Interviewer: The binder covers a patch of strands, loops and a short helix on a host attachment protein from Sphingomonadaceae.

The target is: MKIAYGTILLVTDGSRMLVMRNEGDALYPELSVVAHREIDNPPNREHLTDAPGVSFSSRGGTRSSYQQADIHQLREDRFAIEAAEALAETAAGHEAEIIVVAPPATLHVLRDHYTPAIRNRLIAEVDKDLVKHPAAEIVHILTNWPRRY

The starting binder, a 66-residue minibinder, is: MLSREEAEEYARELYRRLQEYVEADDIVKDAEAQREANRLIREYGLEELGEELEEEYLEYVKEKYQ

A model of the two together, with the target as the first chain:
């Protein structure tokens, strides 16, 4: 796929996102990082008995158990929504083409939150988790990726 | 202004730093150093050296992320 000058990339998963721009041309792409964010989102299997002094209920209920399964997923979903917002902010006032790179589950959430401007300019979705891959490898992968309208 | 030889040495140094940034999971510094290396290569006409350095770097990256 040719990556035109000014093309905007969102590279994200459930806990890291990068918004990048091609500062080069289609023959010699060169990605800059425009925005970068990440969060710490540990798995749901945290120990739930570590709140001494708050568990003296005669009925034995614990507050923390009812939230753990949903908290991890809510954080991933919220992070994906915020990534879509960062993409929209970066794309505002520009006519640049857009590429989104994320694992399939993250792409599913992102698609529900694209603005019409993003949908109209989206040329490809790359279903890979590349948030730890350097810019030169991302360019290599995208150059060999088929364009999709 | 750097000599051509000084520019070649700096380009090799920047590519060594790219591997360090990958090991440190510093994608932002990696992207910045790559861009600086590209500017240096273009300014001093070092395209043949740049192709060699990039090929070696991408091979390192491919082995790391197999």
């Amino acid at each position: 796929m040719k990556i035109a000058y000014g093309t905007i990339l969102l590279v994200t998963d459930g806990s890291r996102m990068l918004v990048m721009r091609n500062e080069g041309d289609a023959l010699y792409p060169e990605l800059s990082v425009v925005a970068h964010r990440e969060i710490d989102n540990p798995p749901n299997r945290e120990h739930l008995t570590d709140a001494p002094g708050v568990s003296f209920s005669s009925r034995g209920g614990t507050r923390s158990s009812y939230q753990q399964a949903d908290i991890h997923q809510l954080r991933e979903d919220r992070f994906a929504i915020e990534a879509a917002e960062a993409l929209a902010e970066t794309a505002a006032g520009h006519e640049a083409e857009i590429i989104v790179v994320a694992p399939p589950a993250t792409l599913h959430v992102l698609r529900d939150h694209y603005t019409p401007a993003i949908r109209n300019r989206l040329i490809a979705e790359v279903d890979k988790d590349l948030v730890k891959h350097p810019a030169a490898e991302i360019v290599h992968i995208l150059t060999n990726w088929p364009r999709r309208y | 202004m750097l000599s051509r030889e000084e520019a070649e040495e700096y380009a090799r140094e920047l590519y060594r730093r790219l591997q360090e940034y990958v090991e440190a999971d510093d994608i932002v510094k990696d992207a910045e150093a790559q861009r600086e290396a590209n500017r240096l290569i273009r300014e001093y006409g070092l395209e043949e050296l740049g192709e060699e350095l990039e090929e070696e770097y991408l091979e390192y990256v491919k082995e790391k992320y197999q």

How should we read what follows?

Designer: Every structure and every effect on binding is computed, with none measured in a laboratory. Each trial changes the current lead, initially the starting binder.

Interviewer: Take Val28Thr, Leu58Tyr and Tyr65Ser together. The originals touch the target's His36, Ala136 and Lys132 through Pro134, respectively. Does this variant hold on more tightly?

Designer: Seemingly not; its predicted grip loosens sharply, and no reliable pose emerges. Serine gives up an aromatic ring, but the three effects cannot be separated.

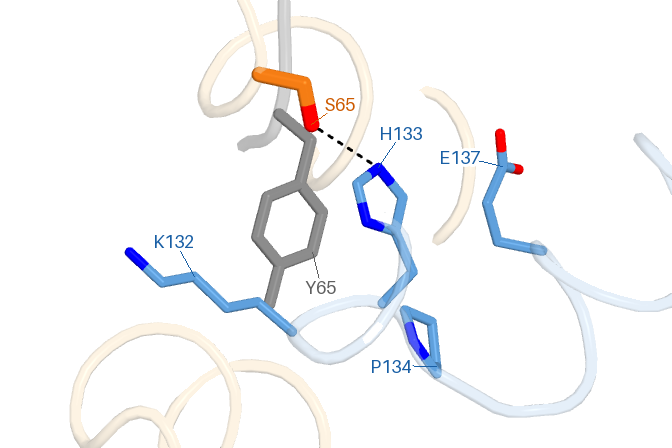
Tyr65Ser near the target's Lys132, His133 and Pro134, with the old side chain gray, the new one orange and target residues blue. Throughout, dashed lines are the polar contacts of just the one model drawn; the text counts only contacts that most of the models share.

Interviewer: The binder's Ala31 grazes the target's Leu31, Val33 and Ala135. Would Ala31Val raise or lower binding?

Designer: Raise it, the prediction says. Valine rests against the target's Ser32 and Val33, probably filling space that alanine leaves empty. Although a few contacts disappear elsewhere, this becomes the current lead.

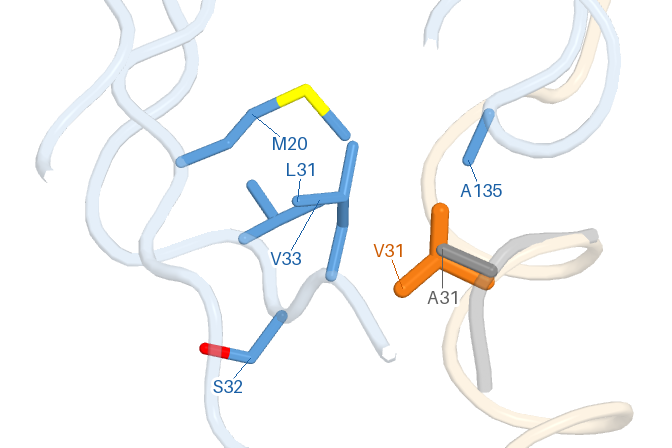
Ala31Val beside the target's Leu31, Ser32 and Val33.

Interviewer: The binder's Asn38 now only brushes the target's Glu30. Does Asn38Gln outperform the current lead?

Designer: No, it is predicted to underperform badly, with no dependable placement. The longer amide may not fit, though so faint a contact hardly explains the loss.

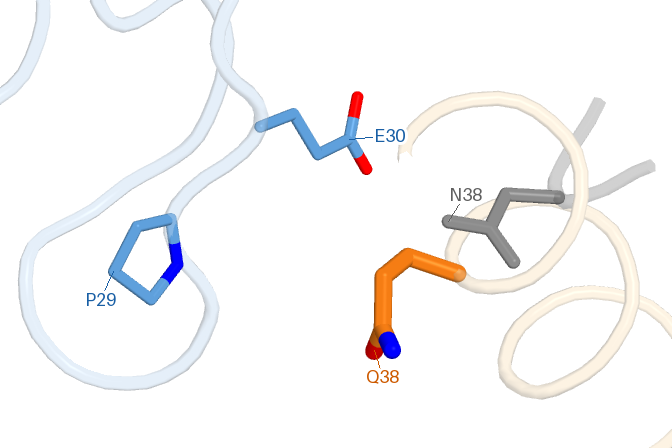
Asn38Gln near the target's Pro29 and Glu30.

Interviewer: Consider Asp30Asn, Gln34Phe and Tyr65Arg. Asp30 skims the target's Pro134 and Ala135, Gln34 has no steady partner, and Tyr65 touches the target's His133, Pro134, Glu137 and Lys132 backbone. Is the hold tighter?

Designer: Seemingly yes, in the model. Asn30 meets the target's Pro134 and hydrogen-bonds to its Ala135 backbone. Phe34 covers the target's Ala135, Ala136 and Val139, while Arg65 lies against its His133 and forms a salt bridge with its Glu137. The binder's Val31 now reaches the target's Met20 and Leu31 too. Added nonpolar burial and charge pairing could both help, so no single change gets credit. All three carry forward.

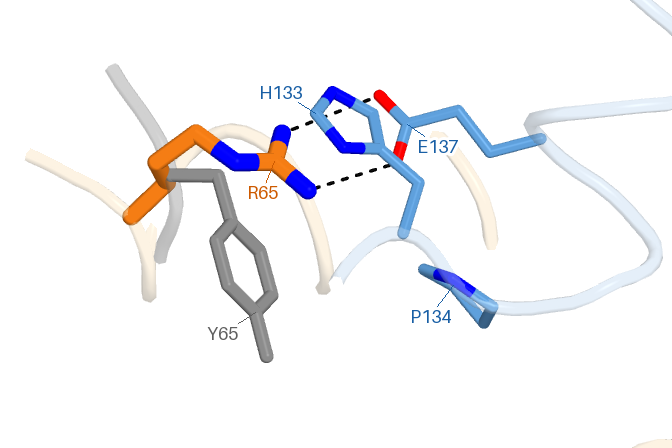
Tyr65Arg by the target's His133, Pro134 and Glu137, with the old binder laid onto the new pose.

Interviewer: The binder's Arg35 leans on the target's Glu30. Which way would Arg35Glu move binding?

Designer: Far down, most likely; the model finds no convincing pose. Two negative charges side by side may repel.

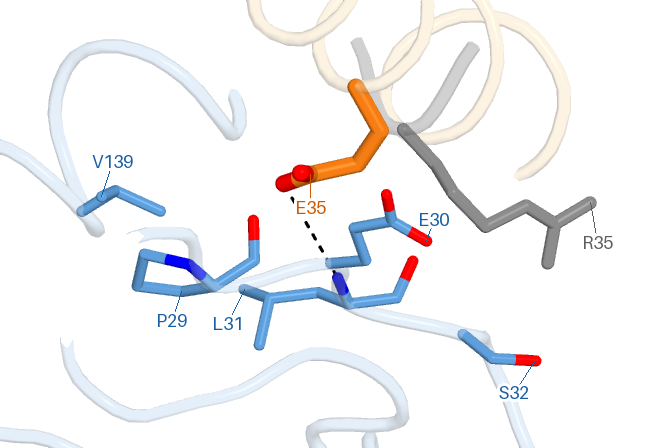
Arg35Glu near the target's Glu30, Leu31 and Ser32.

Interviewer: Does Arg35Gln, replacing that same arginine with a neutral residue, beat the current lead?

Designer: No, it is predicted to fall far behind, again without a trustworthy pose. Repulsion cannot explain this one, suggesting that the positive charge or arginine's reach matters.

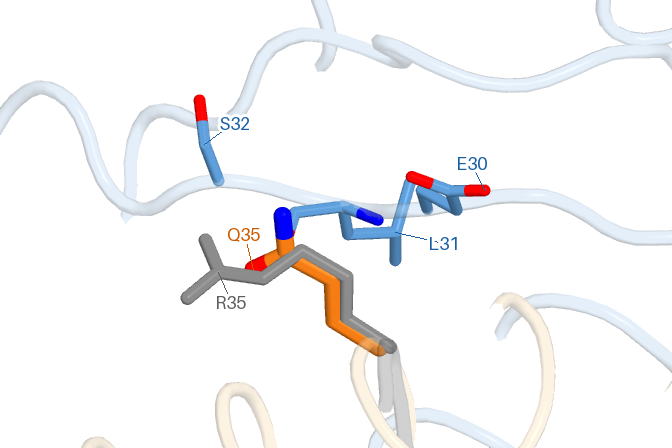
Arg35Gln near the target's Glu30, Leu31 and Ser32.

Interviewer: The binder's Arg42 rests on the target's Tyr28 and forms a salt bridge with its Glu30. Does Arg42Tyr grip more tightly?

Designer: Seemingly not; the modelled grip stays similar. Tyrosine keeps the Tyr28 contact but loses the bridge, while the binder's Arg35 pairs with the target's Glu23, perhaps compensating. Arginine stays.

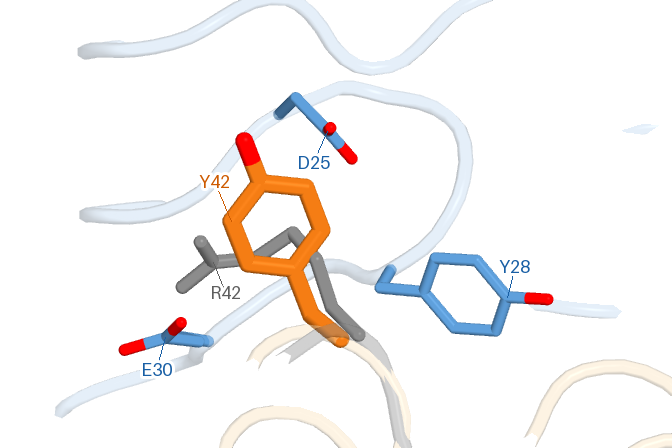
Arg42Tyr beside the target's Tyr28 and Glu30.

Interviewer: In the binder's first helix, Val22 touches the target's Pro134. Would Val22Phe raise or lower binding?

Designer: Raise it, most likely. The predicted partner is still Pro134, so no new contact explains the gain, but an aromatic face may cover proline's ring more fully. Phe22 joins the current lead.

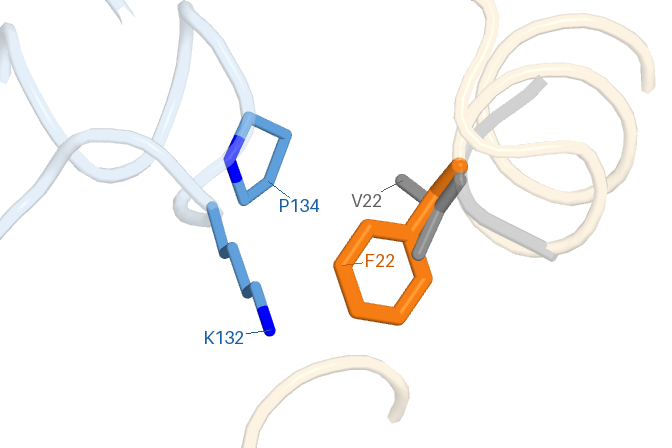
Val22Phe near the target's Lys132 and Pro134.

Interviewer: In the third helix, the binder's Leu58 sits against the target's Ala136, Glu137 and His140. Does Leu58Tyr alone outperform the current lead?

Designer: No, it underperforms by a wide predicted margin. Tyrosine still touches Ala136 and His140, even hydrogen-bonding to the Ala136 backbone, but loses Glu137. The ring may fit this helix surface poorly, and a new hydrogen bond need not repay that cost.

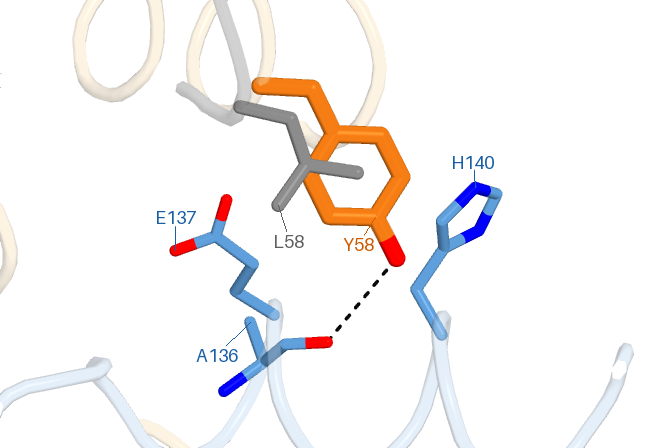
Leu58Tyr against the target's Ala136, Glu137 and His140.

Interviewer: The binder's Val31 nestles among the target's Met20, Leu31 and Val33. Does reverting it, Val31Ala, tighten the hold?

Designer: Seemingly not; the computed grip loosens. Alanine only grazes those residues and the target's Ala135, supporting the idea that valine fills a hydrophobic hollow.

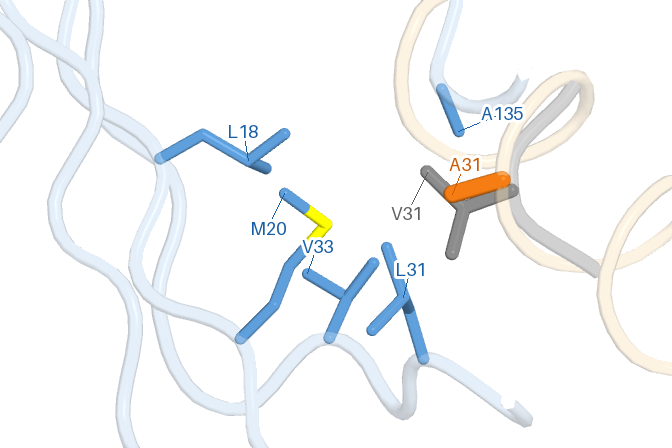
Val31Ala among the target's Met20, Leu31, Val33 and Ala135.

Interviewer: What would Val28Phe, Arg42Asn and Leu58Tyr do together? Val28 brushes the target's Val33 and His36, Arg42 meets its Tyr28 and Glu30, and Leu58 its Ala136, Glu137 and His140.

Designer: Lower predicted binding steeply, leaving no credible pose. Leu58Tyr is costly alone and might suffice, so this says little about the other two.

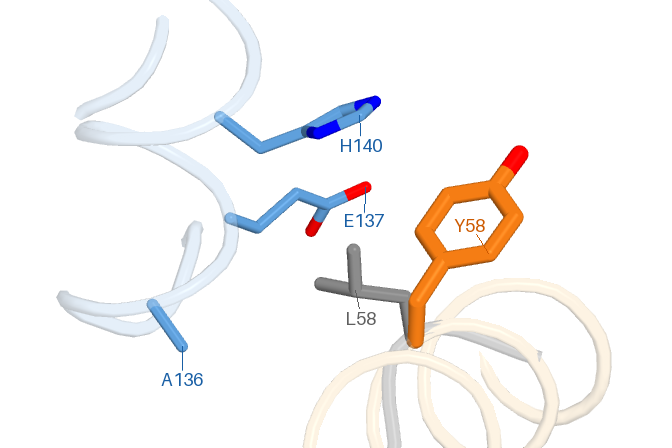
Leu58Tyr near the target's Ala136, Glu137 and His140, with the variant laid onto the earlier design's pose.

Interviewer: The binder's Glu54 just reaches the target's His140. Does Glu54Arg outperform the current lead?

Designer: No, they are expected to perform alike. Arginine also only skims His140, so charge probably matters little at this edge. Glutamate stays.

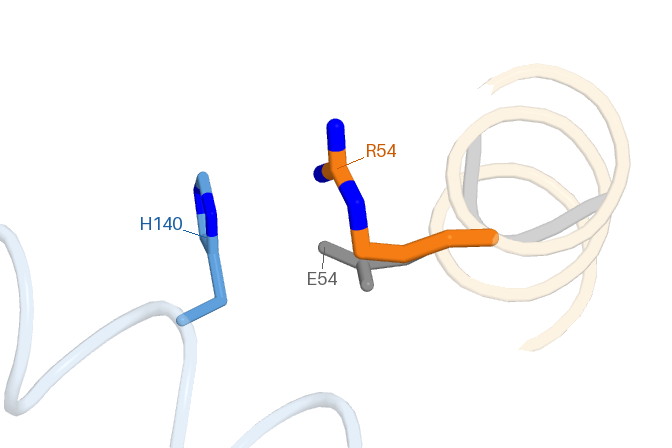
Glu54Arg near the target's His140.

Interviewer: Take Asn30Met, Phe34Met and Asn38Ile. Asn30 hydrogen-bonds to the target's Ala135 backbone, and Phe34 covers its Ala135, Ala136 and Val139. Asn38 now touches the target's Tyr28 and hydrogen-bonds to its Pro29 backbone. Does the variant hold tighter?

Designer: Seemingly not; the predicted hold is far weaker and the pose unresolved. Neither methionine nor isoleucine can replace an amide's hydrogen bond, and an aromatic ring goes too. Any of these could contribute.

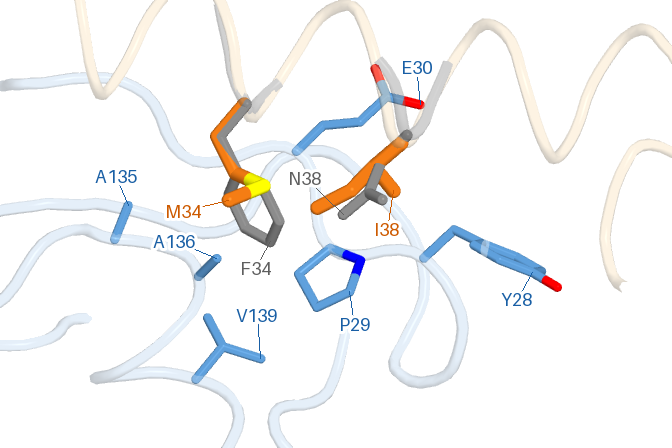
Phe34Met and Asn38Ile near the target's Tyr28, Pro29, Ala136 and Val139, with the variant laid onto the earlier design's pose.

Interviewer: And Ile27Val, Phe34Leu and Arg65Lys? Ile27 touches the target's Arg16 and Leu18, Phe34 that same nonpolar patch, and Arg65 the target's His133 and Glu137. Up or down?

Designer: Down, and by a lot in the prediction. Val27 loses the target's Arg16, and Leu34 its Val139. Lys65 keeps the salt bridge and hydrogen-bonds to the target's His133. Smaller side chains plausibly thin the packing, despite a new bridge from the binder's Asp25 to the target's Lys132, but no change is isolated.

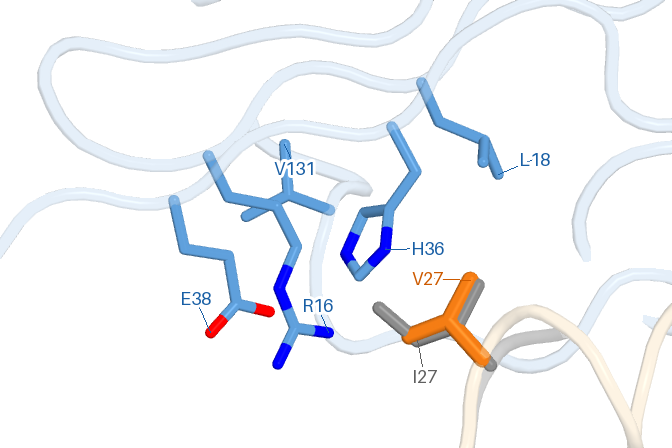
Ile27Val near the target's Arg16 and Leu18.

Interviewer: The binder's Ile41 lies against the target's Tyr28. Does Ile41Phe do better than the current lead?

Designer: No, the model puts them about level. Phenylalanine keeps that contact while the binder's Glu47 loses its own with Tyr28, perhaps an even trade. Isoleucine stays.

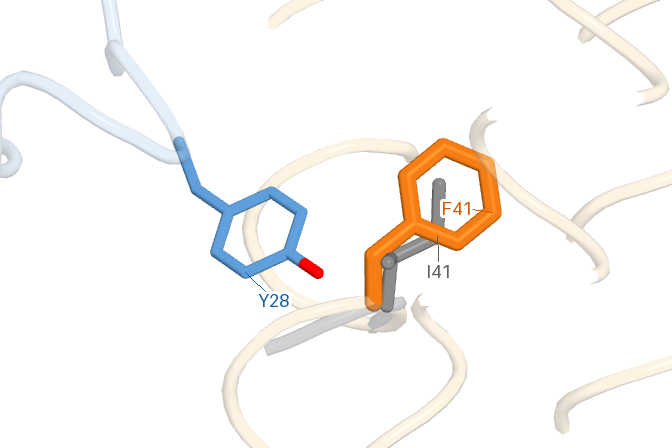
Ile41Phe beside the target's Tyr28.

Interviewer: Return to the binder's Arg35, against the target's Glu30. Does Arg35Lys strengthen the grip?

Designer: Seemingly not; the predicted grip is much the same. Lysine touches Glu30, forms a salt bridge with the target's Glu23 and hydrogen-bonds to its Ser32. Beside the glutamate and glutamine results, this suggests that a long, positive side chain is what counts. The current lead keeps arginine.

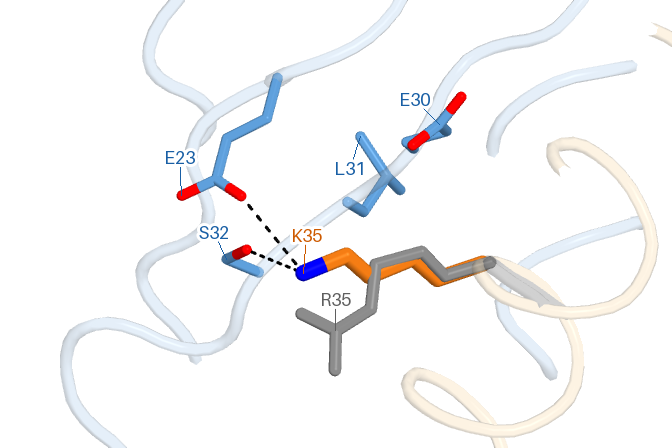
Arg35Lys among the target's Glu23, Glu30 and Ser32.

Interviewer: Would Val31Leu raise or lower binding, where valine meets the target's Met20, Leu31 and Val33?

Designer: Lower it heavily, the model suggests. Leucine keeps all three partners and adds the target's Ala135, so the contacts alone don't explain it. The hollow may be snug, with alanine underfilling it and leucine crowding it.

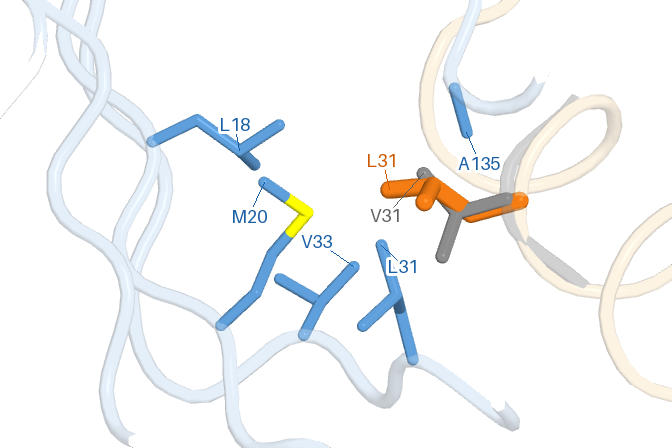
Val31Leu among the target's Met20, Leu31, Val33 and Ala135.

Interviewer: Which design comes out best overall?

Designer: The one carrying Val22Phe, Asp30Asn, Ala31Val, Gln34Phe and Tyr65Arg. It is predicted to bind far better than the start, with a confidently modelled interface.

Its sequence is: MLSREEAEEYARELYRRLQEYFEADDIVKNVEAFREANRLIREYGLEELGEELEEEYLEYVKEKRQ

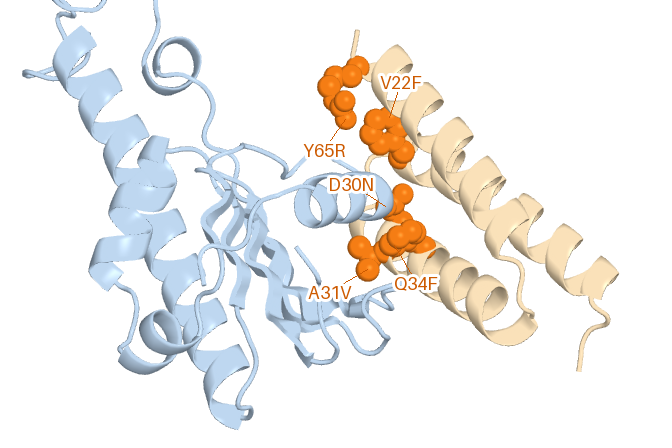
The whole final complex, with the target pale blue, the binder pale orange and side chains that differ from the start as orange spheres.

Interviewer: What does this target want from a binder?

Designer: The predictions favor closely fitted nonpolar side chains: valine at binder position 31 against the target's Met20, Leu31 and Val33, phenylalanine at 22 on its Pro134, and leucine at 58 along its helix. They also favor arginine or lysine at 35, near the target's Glu23 and Glu30, and asparagine at 38, by its Pro29 backbone.

The binder's Ile27, Asn30, Phe34 and Arg65 supply packing, a backbone hydrogen bond and a salt bridge, though their support comes only from combined changes. Its Asp25 pairs with the target's Arg16 but is never varied. Positions 41, 42 and 54 each tolerate the single change tried.

The predictions argue against alanine or leucine at 31, glutamate or glutamine at 35, glutamine at 38 and tyrosine at 58. On this surface, fit and well-placed charge appear to matter more than simply adding contacts.